The target is the ATP synthase epsilon chain from Akkermansiaceae.

Target sequence: MPMQFKIITPMRTALEAEVTAIRLPASTGEMEVLPGHASIITSVANGELTYTCPGQAPQSLFVGGGFLQVDKDDVLLVTDTALTVDEIDTTSVERALERAQAAYRDGASVLDREEQAKLEAAISKQLAMLDFRKKRRI

Starting nanobody, numbered sequentially along its chain: QVQLVETGGGLVQPGGSLKLSCAASGSISRVLIMGWYRQAPGKQRELVATMTSDGSINSEDSVKGRFTISRDNAKNTVYLQMNSLKPEDTAVYYCNAYILSRDIREYWGQGTQVTVSS

Backbone model:
């Protein structure tokens, strides 16, 4: 029996589909969810998510962290970012990365620990997005 | 049990300002996405602005520059500062959130009325 997969972003629903498999970067490592998977809630790292609809080839999205809930055959991902390779504007990502790196570098003596962690996370996310796009172009 | 409570609505003249507040209370492990939608009479509910825990913002083009969303993570509260209000901003404003407690669920507030009229 296929699973019902829903991805929620700040733009609301980014995906709602029947799927037979999901693979994603859980915080503990690469995770695969198949029909009958045990119920779990886990955090998700930045990286590539793949999903397979019945009778189709696997499809890929970049996901920007978040939380995954598996509840029987209902799978919910709440994430800050879910983008196809074509939706990633490399120039905008490189610009955002440069700004975050500059802010981190220039603010080293002024930023508190939480502000530094936010910039580190932003840098990491932009780098992961560029890596995902690079791999998919080949 | 999680509840969302909106405050700050009211009647205001065109060009005026209001600040909406939405507090999430109950057994909360983490607020994942939180923000504001609005529904004018006879129209569909539409996104106004949302914010994630890391500060990412999405907002409707018609309110950019006039409305500012902000968040106090310690209080699980989101705010909407509405400036330069126009009659077309008249609507019921709803707080919306995806919250992790025992599970991840979507929550809606009861709504607060904003009326912009001379």
């Amino acid at each position: 029996m296929p699973m019902q997969f829903k991805i929620i972003t700040p733009m609301r629903t980014a995906l709602e589909a029947e799927v037979t498999a999901i693979r994603l970067p859980a915080s503990t490592g690469e995770m695969e969810v198949l029909p009958g998977h045990a119920s779990i809630i886990t955090s998700v790292a930045n990286g590539e998510l793949t999903y397979t609809c019945p009778g189709q080839a696997p499809q890929s999205l970049f996901v920007g962290g978040g939380f995954l809930q598996v509840d029987k055959d209902d799978v919910l991902l709440v994430t800050d970012t879910a983008l196809t390779v074509d939706e990633i504007d490399t120039t905008s990502v490189e610009r955002a990365l440069e700004r975050a790196q500059a802010a981190y570098r220039d603010g080293a003596s002024v930023l508190d620990r939480e502000e530094q962690a936010k910039l580190e996370a932003a840098i990491s996310k932009q780098l992961a997005m560029l890596d995902f796009r690079k791999k998919r172009r080949i | 049990q999680v509840q969302l409570v909106e405050t700050g609505g009211g009647l205001v003249q065109p060009g005026g300002s209001l600040k909406l507040s939405c507090a999430a209370s109950g057994s909360i492990s983490r607020v994942l996405i939180m923000g504001w939608y609005r529904q004018a009479p006879g129209k569909q509910r539409e996104l106004v602005a949302t914010m994630t825990s890391d500060g990412s913002i999405n907002s409707e083009d018609s309110v950019k520059g006039r409305f500012t969303i902000s968040r106090d993570n310690a209080k699980n509260t989101v705010y909407l500062q509405m400036n330069s209000l126009k009659p077309e901003d008249t609507a019921v404003y709803y707080c919306n959130a995806y919250i992790l407690s025992r599970d991840i669920r979507e929550y809606w507030g009861q709504g607060t009325q904003v009326t912009v009229s001379s």

All structures and binding effects here are computed predictions rather than measurements.

## Trial 1: Y98E

Problem: The binder's Tyr98, in CDR3, rests against Ile8 and Val78 on the target's strands. What does Y98E do?

Solution: The edit is predicted to destabilize the complex greatly and is dropped. No reliable pose emerges. Glutamate probably fares badly because it puts a charge where a ring covered nonpolar side chains.

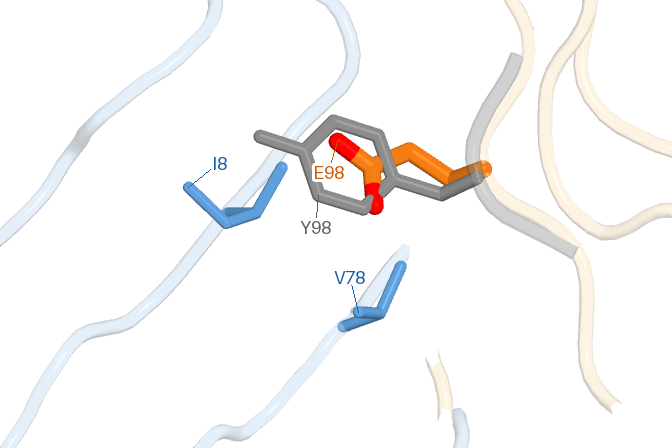
Y98E overlaid on the parent's pose, with the old side chain gray, the new one orange, and target Ile8 and Val78 blue. Dashes in these pictures mark polar contacts in a single prediction; only those that persist from model to model count as bonds in the text.

## Trial 2: Y98T

Problem: Y98T offers target Ile8 and Val78 a small, neutral side chain. Can it stand in for the ring?

Solution: This variant scores far below the parent, which stays. Its placement is uncertain. Threonine carries no charge, so losing the ring's broad surface is probably damaging in itself.

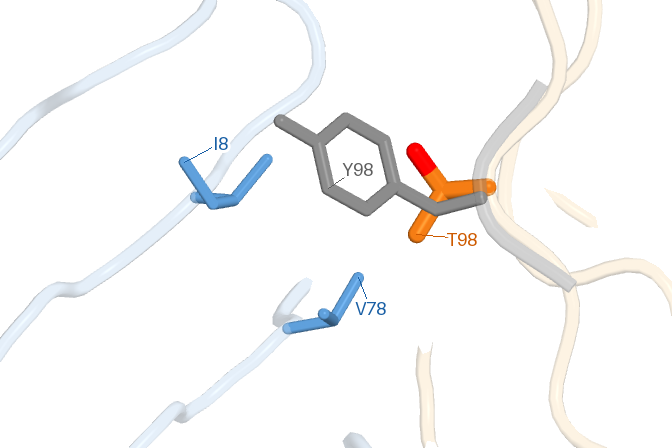
Y98T overlaid on the parent's pose, near target Ile8 and Val78.

## Trial 3: Y98W

Problem: Y98W enlarges the ring facing target Ile8 and Val78. How does the complex respond?

Solution: The modelled interaction gets stronger, and this variant becomes the parent. Trp98 keeps both contacts and also reaches target Leu76. A broad aromatic face seems to cover this hydrophobic patch as glutamate and threonine cannot.

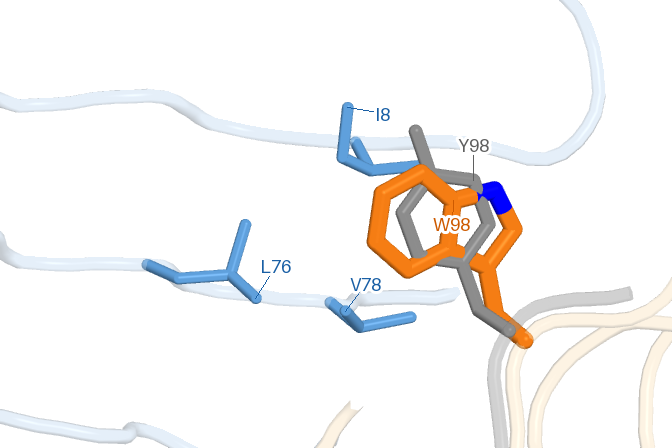
Y98W with target Ile8, Leu76 and Val78.

## Trial 4: I104A

Problem: In the binder's CDR3, Ile104 touches target Phe67, Gln69 and Leu76, and its backbone hydrogen-bonds to Gln69. What follows from I104A?

Solution: The modelled interaction gets much weaker, so Ile104 stays. The variant cannot be placed with confidence. Alanine has the same backbone groups, which suggests that the missing side-chain packing is responsible.

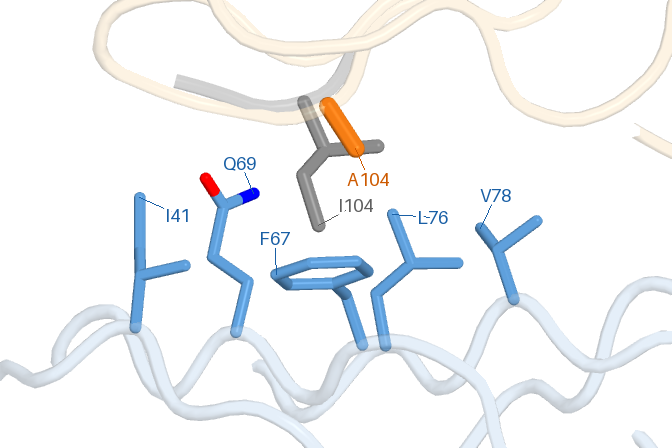
I104A overlaid on the parent's pose, near target Phe67, Gln69 and Leu76.

## Trial 5: I104M

Problem: I104M puts an unbranched hydrophobic chain where isoleucine meets target Phe67, Gln69 and Leu76. Are the two interchangeable?

Solution: Methionine is predicted to destabilize the complex severely and is set aside. No dependable pose is found. Hydrophobicity alone seems insufficient, and isoleucine's branched, less flexible shape may matter.

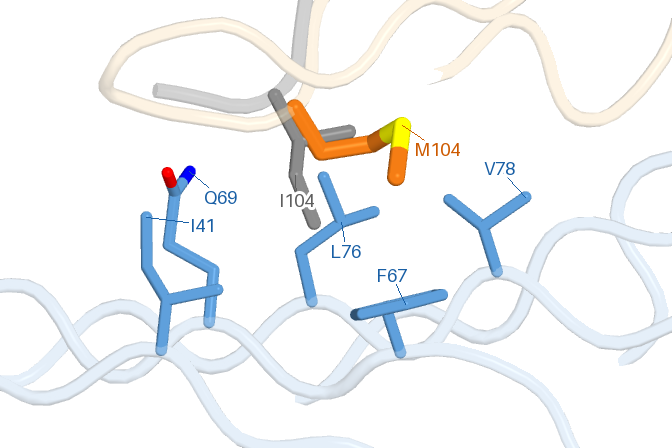
I104M overlaid on the parent's pose, near target Phe67, Gln69 and Leu76.

## Trial 6: D103R

Problem: The binder's Asp103, in CDR3, only grazes target Ile41 and Gln69. What does reversing its charge with D103R do?

Solution: The variant scores above the parent and replaces it. Arg103 forms a salt bridge with target Asp71, and binder Asn58 gains a contact with target Pro10. The likely benefit is a long, positive side chain reaching an acid that aspartate cannot pair with.

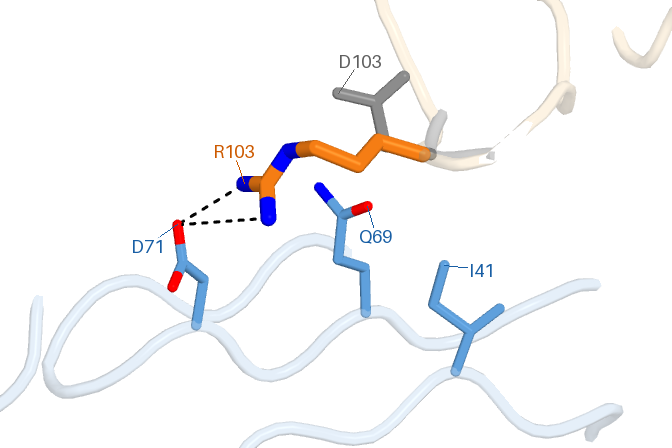
D103R with target Ile41, Gln69 and Asp71.

## Trial 7: N58Y

Problem: Asn58, in the binder's CDR2, now lies against Pro10 and Met11 in a target loop. How does N58Y fare?

Solution: Tyrosine is predicted to stabilize the complex and is carried forward. It touches the same two residues, so new partners do not explain the gain. Its ring may suit their nonpolar surfaces better than a small amide does.

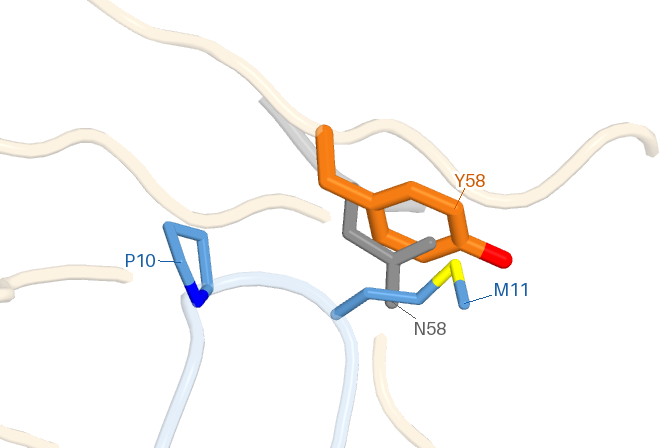
N58Y with target Pro10 and Met11.

## Trial 8: L100F

Problem: The binder's Leu100, in CDR3, sits against target Ile41 and Phe67. What happens when L100F makes it aromatic?

Solution: The modelled interaction gets weaker, and leucine is retained. Phe100 has the same partners, leaving the cause unclear. A flat, rigid ring may fit them less comfortably than leucine.

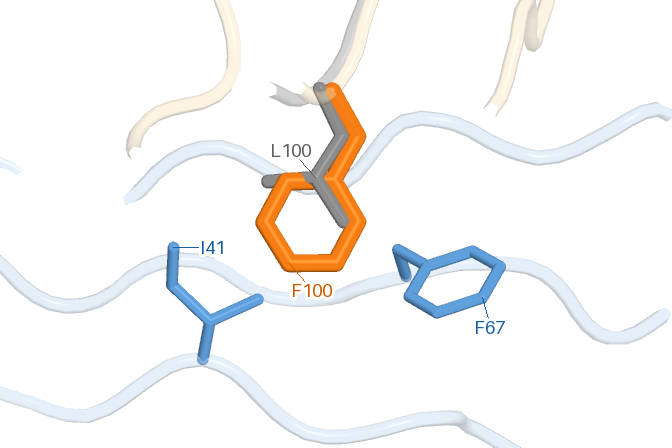
L100F with target Ile41 and Phe67.

## Trial 9: L100W

Problem: L100W swaps the leucine touching target Ile41 and Phe67 for a double ring. What is the effect?

Solution: Tryptophan scores below the parent and is not kept. Both contacts persist, and binder Ile104 even gains one with target Ile41. With both aromatics losing, fit appears to count for more than bulk here.

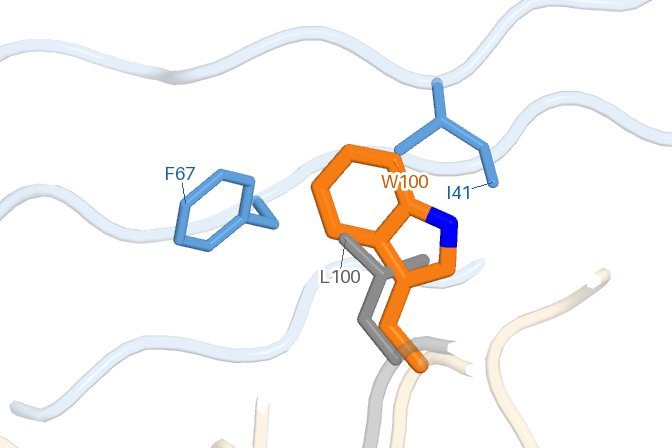
L100W with target Ile41 and Phe67.

## Trial 10: I33M

Problem: Ile33, in the binder's CDR1, contacts target Ile8, Thr9, Pro10 and Val78. What does I33M change?

Solution: The variant scores about level with the parent, which stays. Met33 loses Val78 but keeps the other partners, and that remaining nonpolar packing is apparently enough.

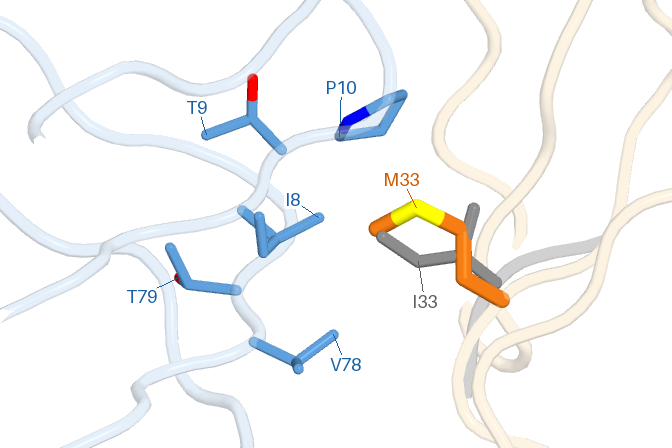
I33M with target Ile8, Thr9, Pro10 and Val78.

## Trial 11: R30K

Problem: The binder's Arg30, in CDR1, leans on target Phe67. How does R30K compare?

Solution: The modelled interaction is essentially unchanged, and arginine remains. Lysine also meets Phe67, so either long, positive side chain can probably lie against that ring.

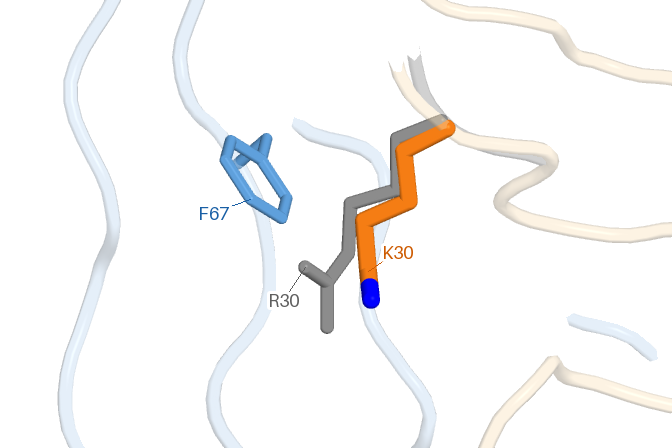
R30K with target Phe67.

## Trial 12: I104S

Problem: In the current parent, Ile104 touches target Gln69 and Leu76 and keeps its backbone hydrogen bond to Gln69. What does the polar edit I104S do?

Solution: Serine is predicted to destabilize the complex greatly and is discarded. The model settles on no trustworthy pose. A small hydroxyl side chain presumably cannot reproduce isoleucine's nonpolar fit.

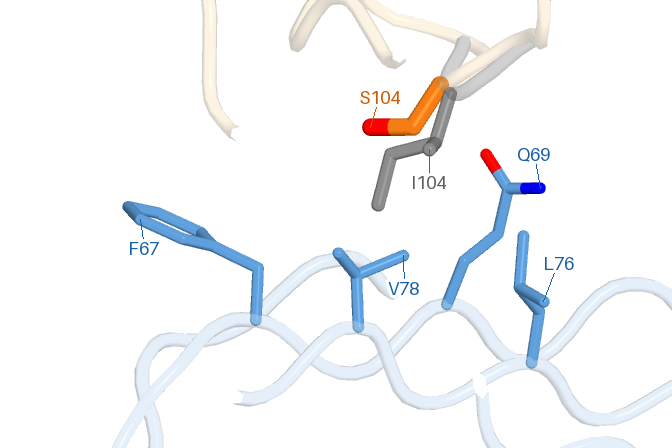
I104S overlaid on the parent's pose, near target Phe67, Gln69 and Leu76.

## Trial 13: D54P

Problem: The binder's Asp54, in CDR2, sits near another negative charge, target Asp80. What comes of D54P?

Solution: Predicted stability hardly moves, and the parent is kept. Pro54 makes no consistent contact with the target. The repulsion may be mild, or proline may bring a cost that offsets its removal.

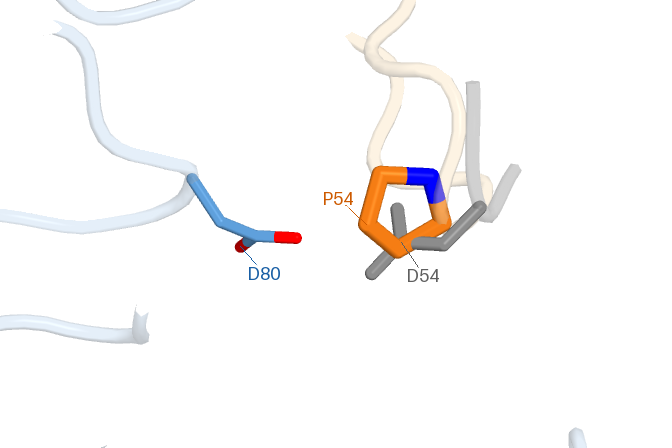
D54P with target Asp80.

## Trial 14: T50L

Problem: Thr50, in the binder's CDR2, touches target Pro10 and hydrogen-bonds to its backbone. How does T50L fare?

Solution: With leucine the modelled interaction gets weaker, so threonine stays. Leu50 still touches Pro10 but loses the hydrogen bond. Binder Ile33 also parts from target Ile8 and Thr9, and the parent's hydrogen bond from Ser56 to target Asp80 disappears. The missing hydroxyl and added bulk probably both disturb this region.

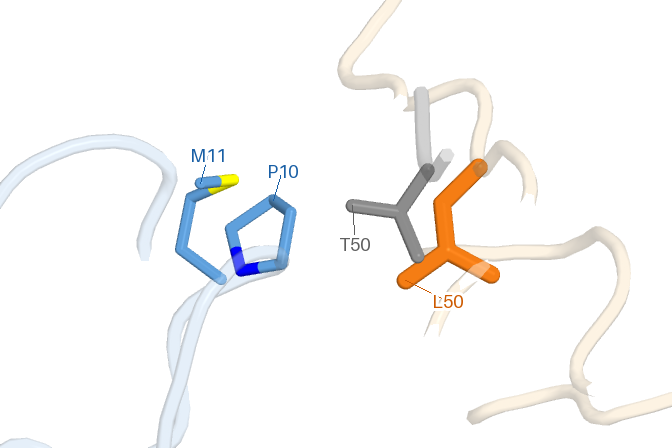
T50L with target Pro10 and Met11.

## Trial 15: Y58K

Problem: The binder's Tyr58 covers target Pro10 and Met11. What happens when Y58K substitutes a flexible, charged chain?

Solution: Lysine scores below the parent and is dropped. It retains only Met11. Binder Ile33 also loses target Ile8, and binder Ser56 loses its bond to target Asp80. As with asparagine, the lack of a ring over the proline is a plausible handicap.

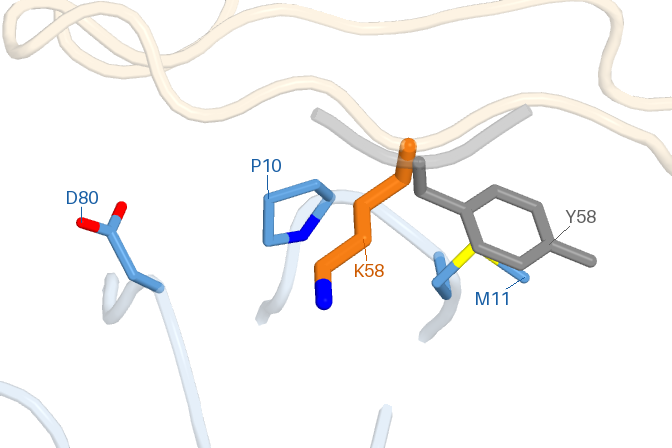
Y58K with target Pro10, Met11 and Asp80.

## Trial 16: I104F

Problem: I104F places an aromatic ring where the binder's isoleucine meets target Gln69 and Leu76. What is the result?

Solution: The variant scores far below the parent, which stands. Phe104 keeps the Gln69 contact and backbone bond, but touches target Ile41 and Phe67 instead of Leu76. Elsewhere, binder Ile33, Ser56 and Tyr58 lose their respective links to target Ile8, Asp80 and Pro10. A poorly fitting shape here may shift the whole binder.

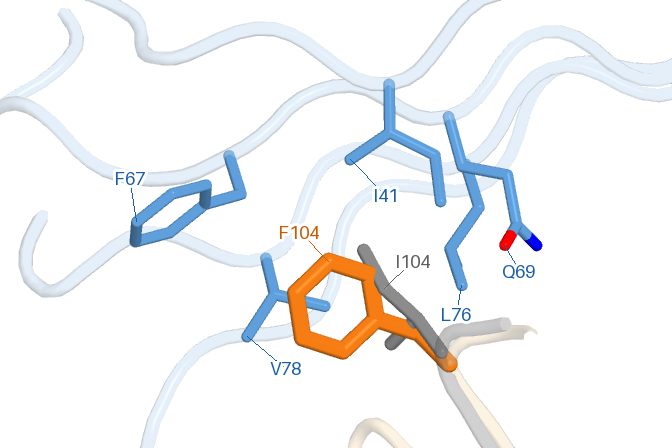
I104F with target Ile41, Phe67, Gln69 and Leu76.

## Trial 17: T50S

Problem: T50S removes a methyl group from the binder threonine that touches and hydrogen-bonds to target Pro10. Does it matter?

Solution: The modelled interaction stays about the same, and the parent is retained. Ser50 preserves both the contact and the bond. Taken with T50L, this suggests that a small side chain with a hydroxyl is what counts.

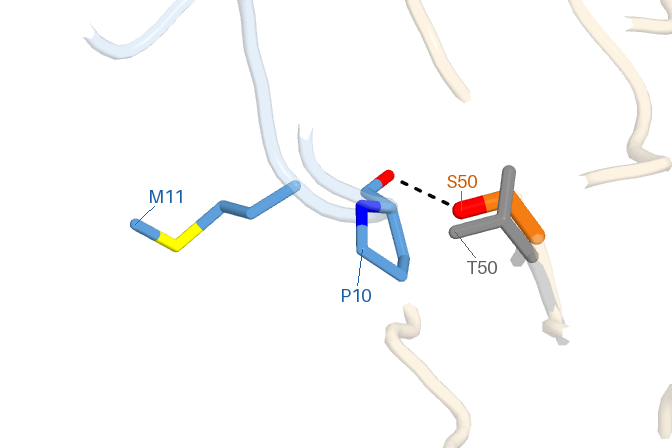
T50S with target Pro10 and Met11.

## The resulting design

The best design carries N58Y, Y98W and D103R, and it scores far above the starting nanobody.

Final sequence: QVQLVETGGGLVQPGGSLKLSCAASGSISRVLIMGWYRQAPGKQRELVATMTSDGSIYSEDSVKGRFTISRDNAKNTVYLQMNSLKPEDTAVYYCNAWILSRRIREYWGQGTQVTVSS

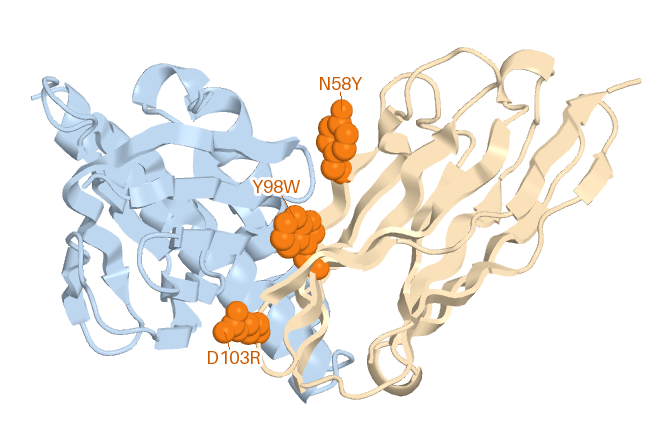
The final complex, with the target pale blue, the binder pale orange, and side chains that differ from the start as orange spheres.

## What this target wants from a binder

The predictions favor closely fitted nonpolar side chains from CDR3 over the target's strands. Binder positions 98 and 104 are the most sensitive of those tested. Position 98 prefers a large aromatic, with tryptophan the best tried, against target Ile8 and Leu76. Position 104 prefers isoleucine, beside target Leu76 and with its backbone bonded to Gln69. Leucine at 100 suits target Ile41 and Phe67, while arginine at 103 supplies a positive partner for target Asp71.

At the target's Pro10 and Met11 loop, the predictions favor tyrosine at binder position 58 and threonine or serine at 50 to bond with the backbone. There is more freedom at binder positions 30, 33 and 54, where lysine, methionine and proline, respectively, make little difference.

The predictions argue against glutamate or threonine at 98, aromatic bulk at 100, lysine at 58 and leucine at 50. They weigh heavily against replacing Ile104, where smaller, polar, unbranched and aromatic substitutes all score far below the parent.